# Substitutions in an antibody Fv designed against a Bacteroidota helix-turn-helix protein

The target is a helix-turn-helix domain-containing protein from Bacteroidota.

Target sequence: MNHLNRAVKEATGKPTTVHIAERIIGEAKALLHHTSWSTAEIAYSLGFEYPTYFNNFFKKHTGTTPLAFRKAT

Starting Fv, with VH and VL each numbered sequentially: VH: EVQLVESGGGLVQPGGSLRLSCAASGYTFTERIQHWVRQAPGKGLEWVGMINPRNGETRFNPNFKDRFTISADTSKNTAYLQMNSLRAEDTAVYYCATSEEDYYYFQYWGQGTLVTVSS VL: DIQMTQSPSSLSASVGDRVTITCKSSQSLVSPYSDDNNLAWYQQKPGKAPKLLIYWADTLESGVPSRFSGSGSGTDFTLTISSLQPEDFATYYCQQYLEYPLTFGQGTKVEIK

The predicted pose of the binder on its target:
Amino acid sequence: MNHLNRAVKEATGKPTTVHIAERIIGEAKALLHHTSWSTAEIAYSLGFEYPTYFNNFFKKHTGTTPLAFRKAT
Amino acid sequence: EVQLVESGGGLVQPGGSLRLSCAASGYTFTERIQHWVRQAPGKGLEWVGMINPRNGETRFNPNFKDRFTISADTSKNTAYLQMNSLRAEDTAVYYCATSEEDYYYFQYWGQGTLVTVSS
Amino acid sequence: DIQMTQSPSSLSASVGDRVTITCKSSQSLVSPYSDDNNLAWYQQKPGKAPKLLIYWADTLESGVPSRFSGSGSGTDFTLTISSLQPEDFATYYCQQYLEYPLTFGQGTKVEIK
């Protein structure tokens, strides 16, 4: 899980790591759309140690919380 | 008009067990996380743990994991705190509170129910 | 675990005073993945449940008077009451929601002088 956390950290600040963040966000959006998993379950499946880390990451990169995204789609 | 109503508090002997209930209304029960927070007389707030009623997932403050369990019954819109092996230091008002699934700050709280552990 | 330390433990103040309460966390409440501070403030009156005042360190909950404000970032946070009112005599708690277990400061009691 440290790999994902490090990759997500790097993605917040550099163009080459943007592709990693875009892939994680894409998978998160697919899980939010195609499953009824809680945001905690999605976070763990994506390698986040704490649900709040995923929720913060998702909000920063999409402008909306995971729950709000799911309700809008 | 969100309401949370705790019940089941009372006097219990050390080593005993007690089950608290938190009846929820005014929102869709499965869309929010249920938390238990306690406060010993004259002391601060301590998070006990939580349950997501949608899937039954729980998390606990490590201080309680071996003695306390949390469950929910979605047909009754009710969360439960089962407390076992009670000690005098477990004497407290027990609150239920809710948060969004995304972030764990508590907009809504019940009135609390008092648990007294003494001989 | 993230420890939350408030100061002072108690204070005495008069109606109209500016009151400042601090909260310090043992680690940053900004996750590696955002700029948001995962900190809330609560007010509690005797015999009552806590009431949410502020979340995200500085966002005022709906219905909370504008004399309350939050500030700070990282590990150091402040709750300010710009002009203390009679109904503000209470105990105030900070709470982090970044990591499990969720933890509260020990509280700051604001008393009438």
């Amino acid at each position: 899980m440290n790999h994902l956390n490090r990759a997500v950290k790097e993605a917040t600040g550099k163009p080459t790591t943007v592709h990693i963040a875009e892939r994680i966000i894409g998978e998160a959006k697919a899980l939010l759309h195609h499953t009824s998993w809680s945001t905690a379950e999605i976070a763990y499946s994506l390698g986040f140690e704490y649900p709040t880390y995923f929720n913060n990451f998702f909000k920063k990169h999409t402008g909306t919380t995971p729950l709000a995204f799911r309700k809008a789609t | 008009e969100v309401q949370l109503v705790e019940s089941g508090g009372g006097l219990v002997q050390p080593g005993g067990s007690l089950r608290l209930s938190c009846a929820a209304s005014g929102y869709t029960f499965t869309e929010r996380i249920q938390h238990w927070v306690r406060q010993a007389p004259g002391k601060g707030l301590e998070w006990v743990g939580m349950i997501n009623p949608r899937n039954g997932e729980t998390r606990f403050n490590p201080n309680f994991k071996d003695r306390f369990t949390i469950s929910a019954d979605t047909s009754k819109n009710t969360a439960y705190l089962q407390m076992n092996s009670l000690r005098a230091e477990d004497t407290a008002v027990y609150y239920c509170a809710t948060s969004e699934e995304d972030y764990y700050y508590f907009q809504y709280w019940g009135q609390g129910t008092l648990v007294t552990v003494s001989s | 675990d993230i420890q939350m330390t408030q100061s002072p433990s108690s204070l005495s103040a008069s109606v109209g005073d500016r009151v400042t309460i601090t909260c310090k966390s043992s680690q940053s409440l900004v996750s590696p993945y955002s700029d948001d501070n995962n900190l809330a403030w609560y007010q509690q009156k005797p015999g009552k449940a806590p009431k949410l005042l502020i979340y995200w360190a500085d966002t005022l909950e709906s219905g909370v008077p504008s004399r309350f404000s939050g500030s700070g970032s990282g590990t150091d946070f402040t709750l300010t009451i710009s002009s203390l009112q009679p109904e503000d005599f209470a105990t105030y708690y900070c709470q982090q929601y970044l990591e499990y277990p969720l933890t509260f400061g020990q509280g700051t009691k604001v008393e009438i002088k």

All structures and binding outcomes here are predictions from a model, not experimental measurements.

## 1. VH E57Q

VH E57Q, in CDR-H2, leaves predicted binding about the same. The glutamate only grazes target S38, A40, E41 and Y44, and the glutamine stays just as loosely near S38 and E41. Removing the charge at this peripheral site appears to matter little, and the starting design remains the parent.

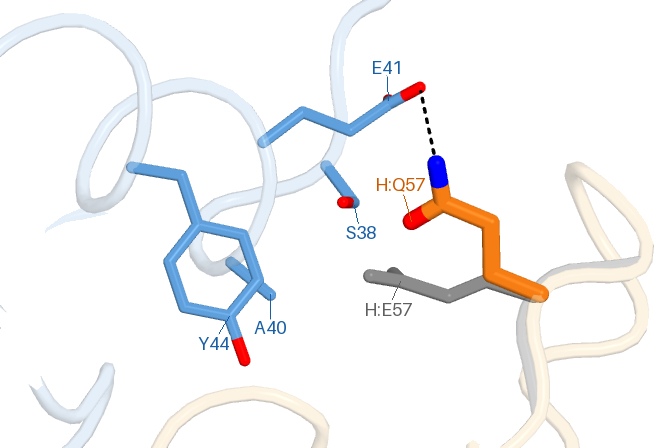
VH E57Q beside target S38, A40, E41 and Y44, with the old side chain gray, the new one orange and target residues blue. In every panel, a dashed line is a polar contact in that particular model; the description keeps to bonds found in a majority of the models.

## 2. VL E99R

With VL E99R in CDR-L3, the design is predicted to bind about as well as the parent. The glutamate lies against target Y50 and Y53 and hydrogen-bonds to Y53, whereas arginine keeps only the Y50 contact. Neither the negative charge nor that bond seems essential. The substitution is not kept.

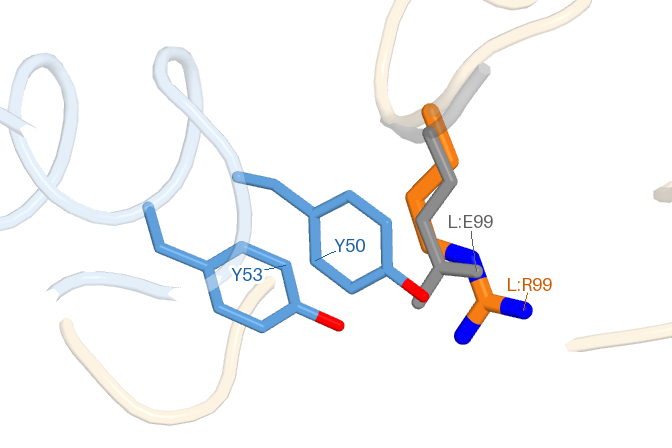
VL E99R with target Y50 and Y53.

## 3. VL Y100W

VL Y100W, at the next position in CDR-L3, is predicted to bind better. Tryptophan preserves the tyrosine's contacts with target Y50 and P51 and adds a hydrogen bond to target Y44, while VH Y104 settles against P51. The indole probably suits this patch because it combines a broad aromatic face with a hydrogen-bond donor. This design becomes the parent.

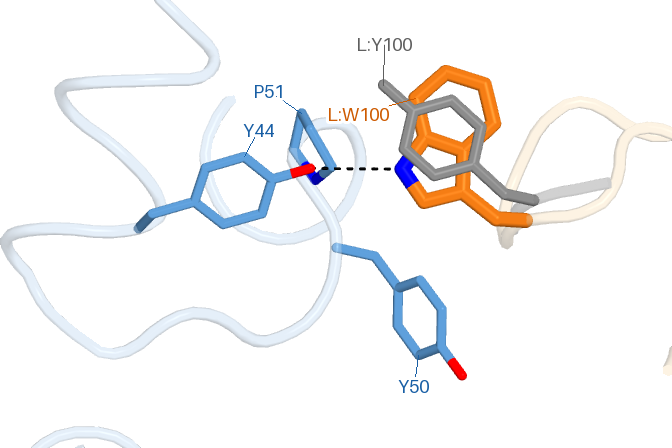
VL Y100W with target Y44, Y50 and P51.

## 4. VH Y103S / VL S34R

Combining VH Y103S in CDR-H3 with VL S34R in CDR-L1 weakens predicted binding. The tyrosine rests against target T52, N55 and T65 and hydrogen-bonds to N56 and the N55 backbone, but serine hardly reaches N55. VL R34 gives up the serine's contact with target N56 and finds no stable partner. VH D102 also loses its hydrogen bonds to target T39 and T65. Either substitution could be responsible, and neither is kept.

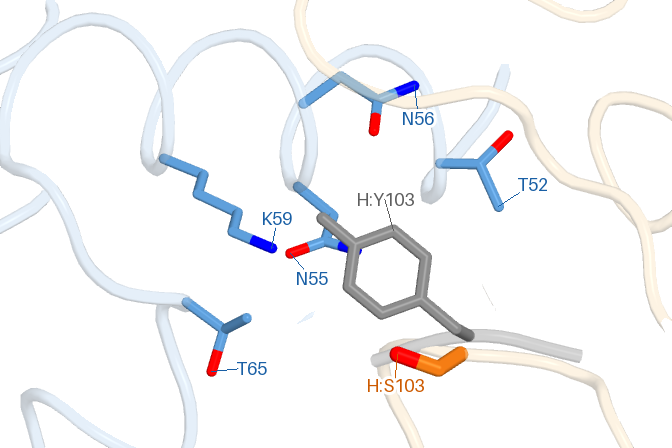
VH Y103S with target T52, N55, N56, K59 and T65.

## 5. VL W56L

VL W56L, in CDR-L2, makes the design more likely to bind, by the model. Tryptophan lies against target K59, which leucine only brushes. Nearby, VH Y103 gains a hydrogen bond to K59, VH D102 sits closer against target T65, and VL N38 meets target T52. Other contacts disappear, including the bond from VH Y103 to the target N55 backbone. The smaller side chain may let its neighbors rearrange favorably, since its own contacts do not explain the gain. It is carried forward.

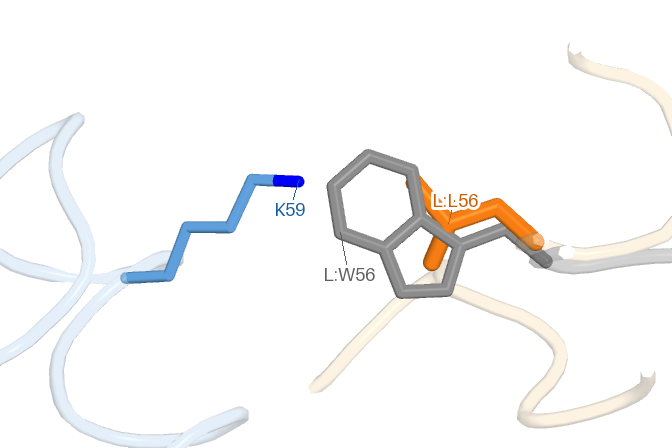
VL W56L with target K59.

## 6. VL Y33F

Predicted binding is essentially unchanged by VL Y33F in CDR-L1. Tyrosine contacts target T12 and F57, and phenylalanine retains only F57. The hydroxyl and the T12 contact therefore appear dispensable. The parent stays as it is.

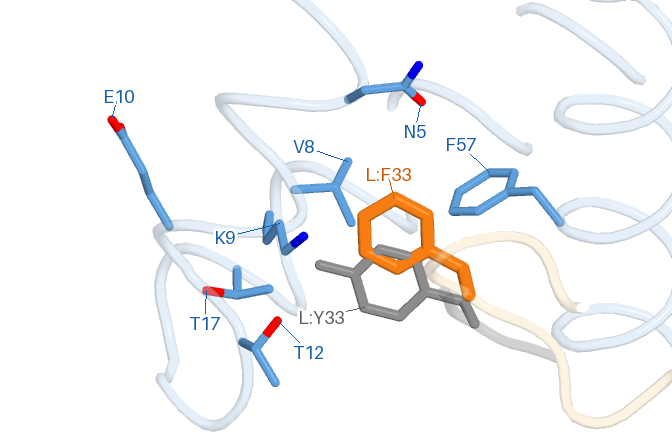
VL Y33F near target N5, V8, K9, T12 and F57.

## 7. VH D102A / VL Y97F

The pair VH D102A in CDR-H3 and VL Y97F in CDR-L3 is predicted to bind far worse. The aspartate hydrogen-bonds to target T65 and the L67 backbone. Alanine cannot make these bonds and lies instead against target T39, P51 and N55, and the bond from VL W100 to target Y44 is lost too. VL F97 keeps its backbone bond to target T52, so the alanine is the likelier cause, although this step does not separate them. Both are dropped.

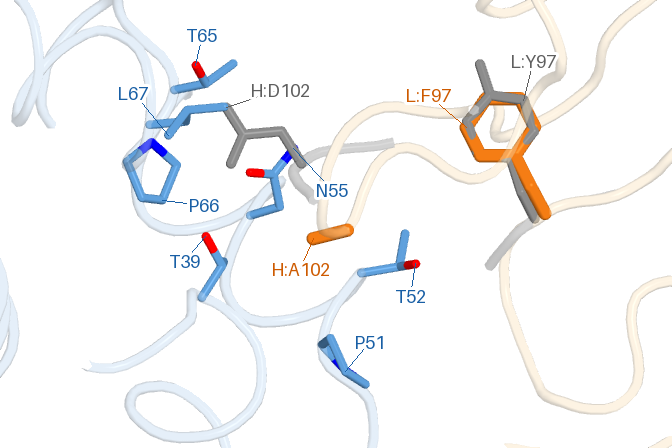
VH D102A/VL Y97F with target T39, P51, T52, N55, T65 and L67.

## 8. VL Y33W/S34G

Predicted binding is stronger with VL Y33W/S34G in CDR-L1. Where tyrosine meets target T12 and F57, tryptophan spreads across a hydrophobic patch formed by V8, A11, F48, Y53 and F57. Glycine largely gives up the serine's contact with target N56, while VL D35 and D36 come to rest against target K60 and K59, respectively. A larger ring, a more flexible backbone or both could account for the gain. The pair enters the parent.

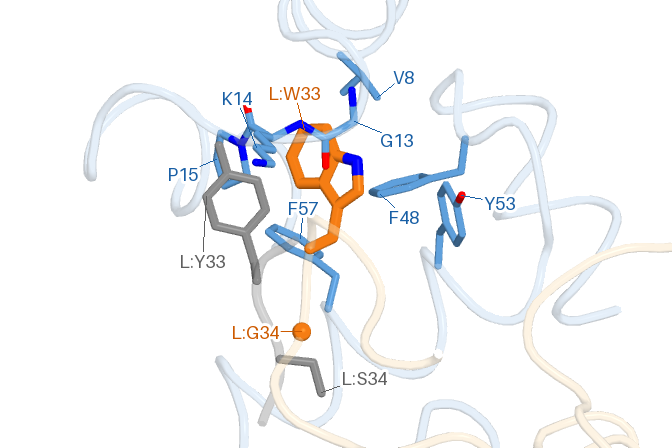
VL Y33W/S34G near target V8, G13, F48, Y53 and F57.

## 9. VH Y103Q/Y104F

By the model, VH Y103Q/Y104F in CDR-H3 is less likely to bind. Glutamine loses the tyrosine's hydrogen bond to target K59 and only skims N55 and T65, and neighboring VH D102 loses its hold on T65. VH F104 contacts target P51 as the tyrosine did, which points to position 103 without proving it responsible. Neither substitution is kept.

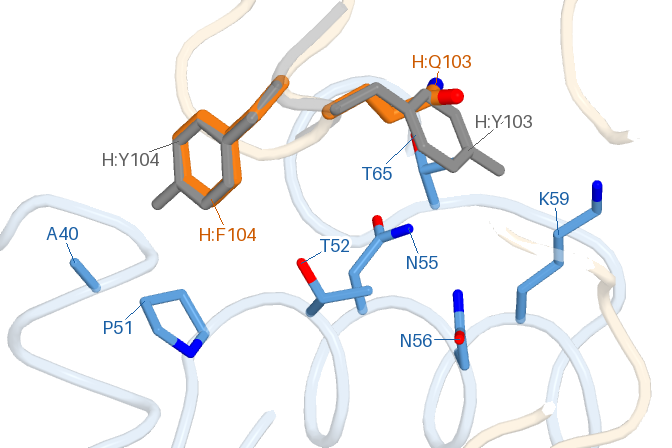
VH Y103Q/Y104F with target P51, T52, N55, K59 and T65.

## 10. VL S31G

VL S31G, in CDR-L1, makes no appreciable difference to predicted binding. Serine sits against target Y53, whereas glycine has only a glancing contact with N56. The serine seems to add little, perhaps because other VL residues also cover Y53. The parent is retained.

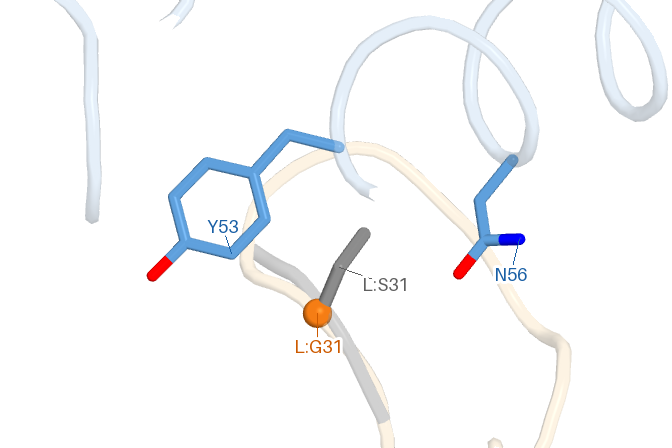
VL S31G with target Y53 and N56.

## 11. VH D102H

VH D102H, alone in CDR-H3, makes predicted binding much weaker. Histidine still touches target T65 and L67 and keeps the backbone bond to target N55, but the aspartate's hydrogen bonds to T65 and the L67 backbone are gone. So is the bond from VH Y103 to target K59. Filling the site is apparently not enough: a compact carboxylate can accept bonds from a hydroxyl and a backbone amide in a geometry the ring may not match. The aspartate stays.

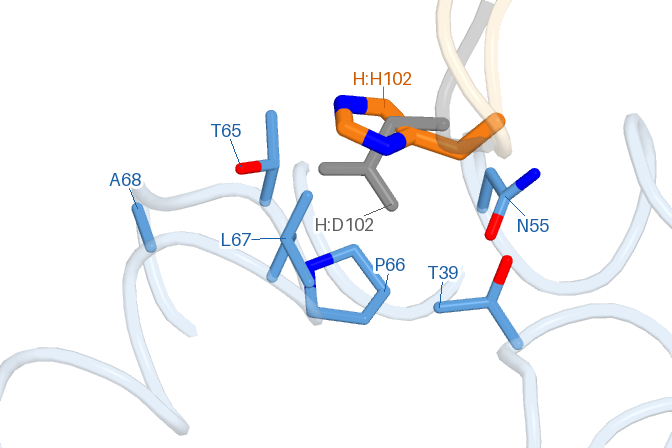
VH D102H with target T39, N55, T65, P66, L67 and A68.

## 12. VH N52G / VL S31G

A design carrying VH N52G in CDR-H2 and VL S31G in CDR-L1 is predicted to bind much like the parent. The asparagine's faint contact with target S38 disappears, and VH R54 no longer leans on S38. VL G31 only grazes target Y53 and N56. These losses appear minor, and the pair is not carried forward.

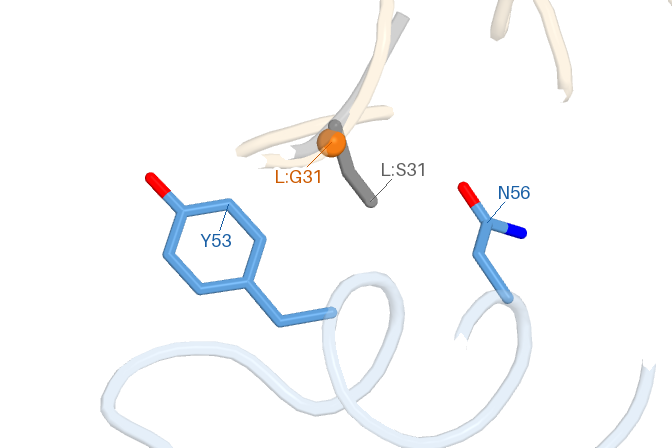
VL S31G beside target Y53 and N56.

## 13. VH N52G

On its own, VH N52G also leaves predicted binding level with the parent. Glycine again has no lasting target contact, and VH R54 again loses its contact with target S38. Together with steps 10 and 12, this suggests that each glycine is neutral, with no gain from one masking a loss from the other. The parent is unchanged.

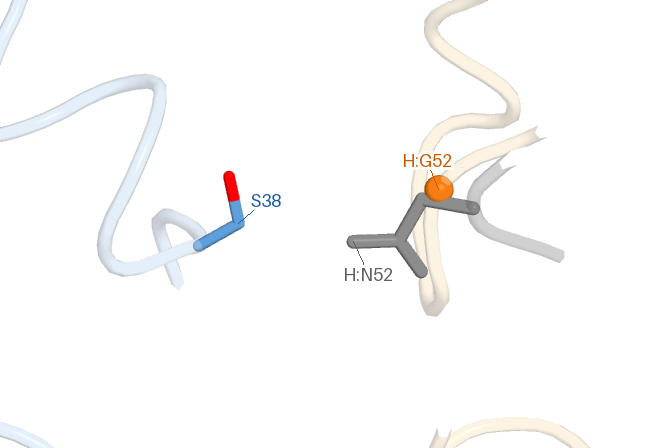
VH N52G with target S38.

## 14. VL W33Y

VL W33Y restores the original CDR-L1 tyrosine, and the design is about as likely to bind, by the model. Tyrosine keeps the contacts with target F48, Y53 and F57 but not those with V8 and A11. Because VL G34 is still present, the gain in step 8 probably owes more to the glycine, which may help either ring reach the aromatic patch. Tryptophan remains in the parent.

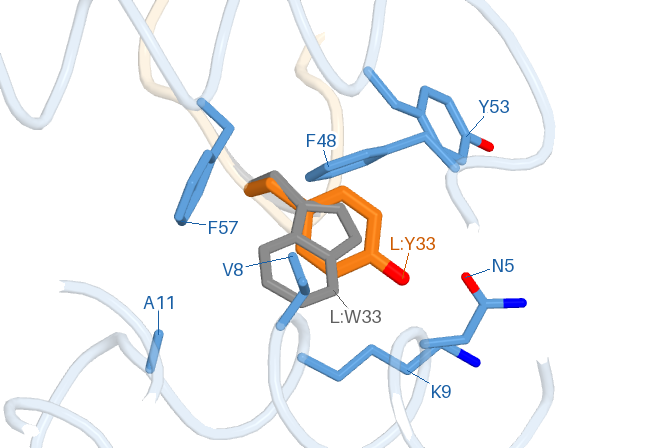
VL W33Y with target V8, A11, F48, Y53 and F57.

## 15. VL E99W

With VL E99W in CDR-L3, the design is predicted to bind far worse. Tryptophan touches target Y50 and loses the glutamate's contacts with Y53, but arginine does the same in step 2 without penalty. The difference may lie in the surrounding residues: here VL W100 loses its bond to target Y44 and its contact with P51, and VH Y103 loses its bond to target K59. The bulky, rigid ring plausibly displaces its neighbor. It is not kept.

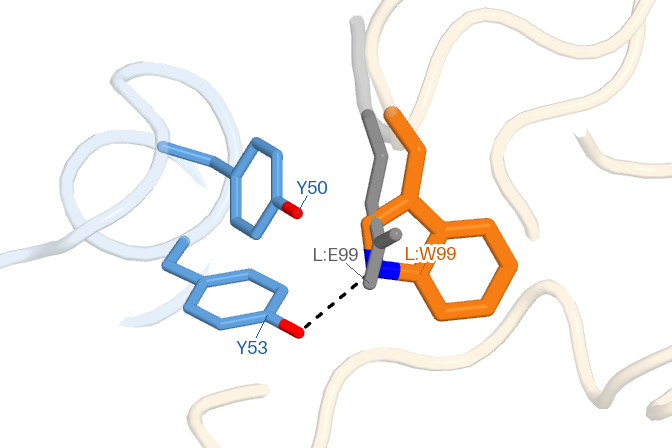
VL E99W with target Y50 and Y53.

## 16. VH D102Y / VL D35E

VH D102Y in CDR-H3 together with VL D35E in CDR-L1 gives much weaker predicted binding. Glutamate preserves the VL aspartate's salt bridge with target K60. Tyrosine, like histidine, lies against target N55, T65 and L67 without the hydrogen bonds to T65 and the L67 backbone, and VH Y103 again loses its bond to target K59. The resemblance to step 11 makes VH D102Y the probable cause. Both substitutions are dropped.

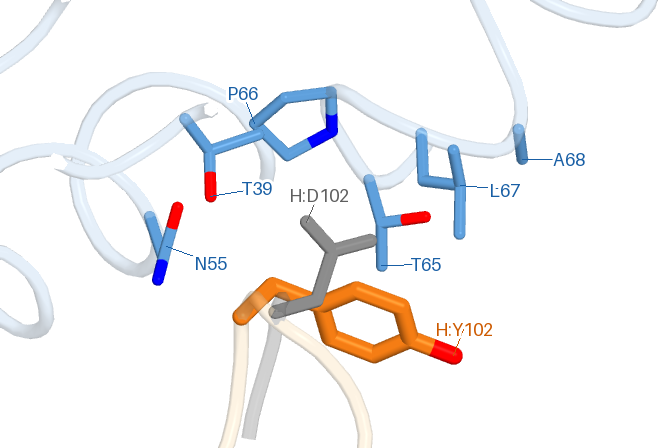
VH D102Y with target T39, N55, T65, P66, L67 and A68.

## 17. VH Y103L

VH Y103L, in CDR-H3, is predicted to bind worse. Leucine rests on target N55 in place of the tyrosine's hydrogen bond to K59 and contact with T65. As in the serine and glutamine variants, VH D102 loses its bond to target T65, suggesting that the tyrosine also helps position its neighbor. The parent keeps the tyrosine.

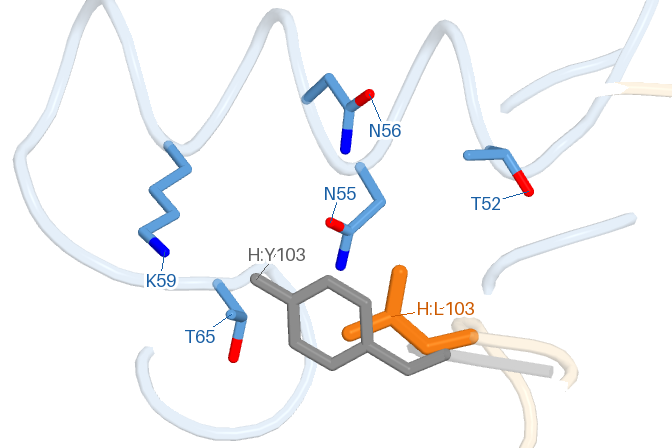
VH Y103L with target T52, N55, N56, K59 and T65.

## Final design and what the target favors

The best design comes from step 8 and carries VL Y33W/S34G/W56L/Y100W, with VH unchanged. It is predicted to bind far better than the starting Fv, and its interface is modelled with confidence.

Final sequence: VH: EVQLVESGGGLVQPGGSLRLSCAASGYTFTERIQHWVRQAPGKGLEWVGMINPRNGETRFNPNFKDRFTISADTSKNTAYLQMNSLRAEDTAVYYCATSEEDYYYFQYWGQGTLVTVSS VL: DIQMTQSPSSLSASVGDRVTITCKSSQSLVSPWGDDNNLAWYQQKPGKAPKLLIYLADTLESGVPSRFSGSGSGTDFTLTISSLQPEDFATYYCQQYLEWPLTFGQGTKVEIK

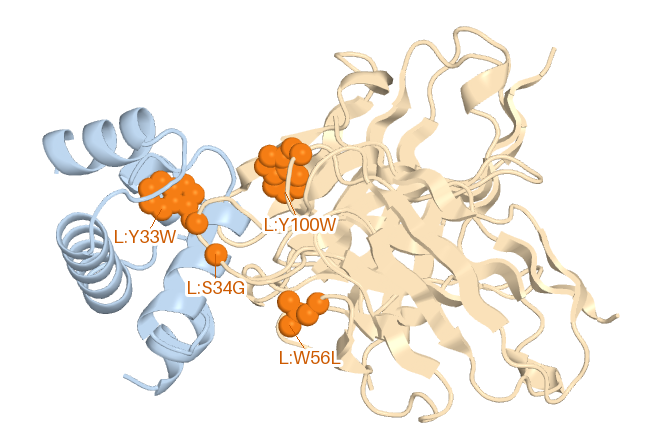
The final complex, with the target pale blue, the binder pale orange and side chains that differ from the start shown as orange spheres.

The predictions favor a precise polar anchor in CDR-H3. VH 102 is best as aspartate, bonded to target T65 and the L67 backbone, and VH 103 as tyrosine, reaching target K59 and T65. Every design that replaces either has weaker predicted binding, most severely at 102, although only VH D102H and Y103L are tested alone.

In VL, the model favors aromatic side chains against the target's aromatic patches: tryptophan at 100 for target Y44, Y50 and P51, and tryptophan or tyrosine at 33, beside glycine at 34, for target F48, Y53 and F57. Acidic VL D35 and D36 pair with target K60 and K59, though no step removes those charges. VH 52, VH 57 and VL 31 tolerate the substitutions tried but gain nothing from them.

Larger is not always better. The predictions prefer leucine to tryptophan at VL 56, and accept glutamate or arginine at VL 99 while strongly disfavoring tryptophan there. Above all, they argue against exchanging the CDR-H3 hydrogen bonds for side chains that merely occupy the same space.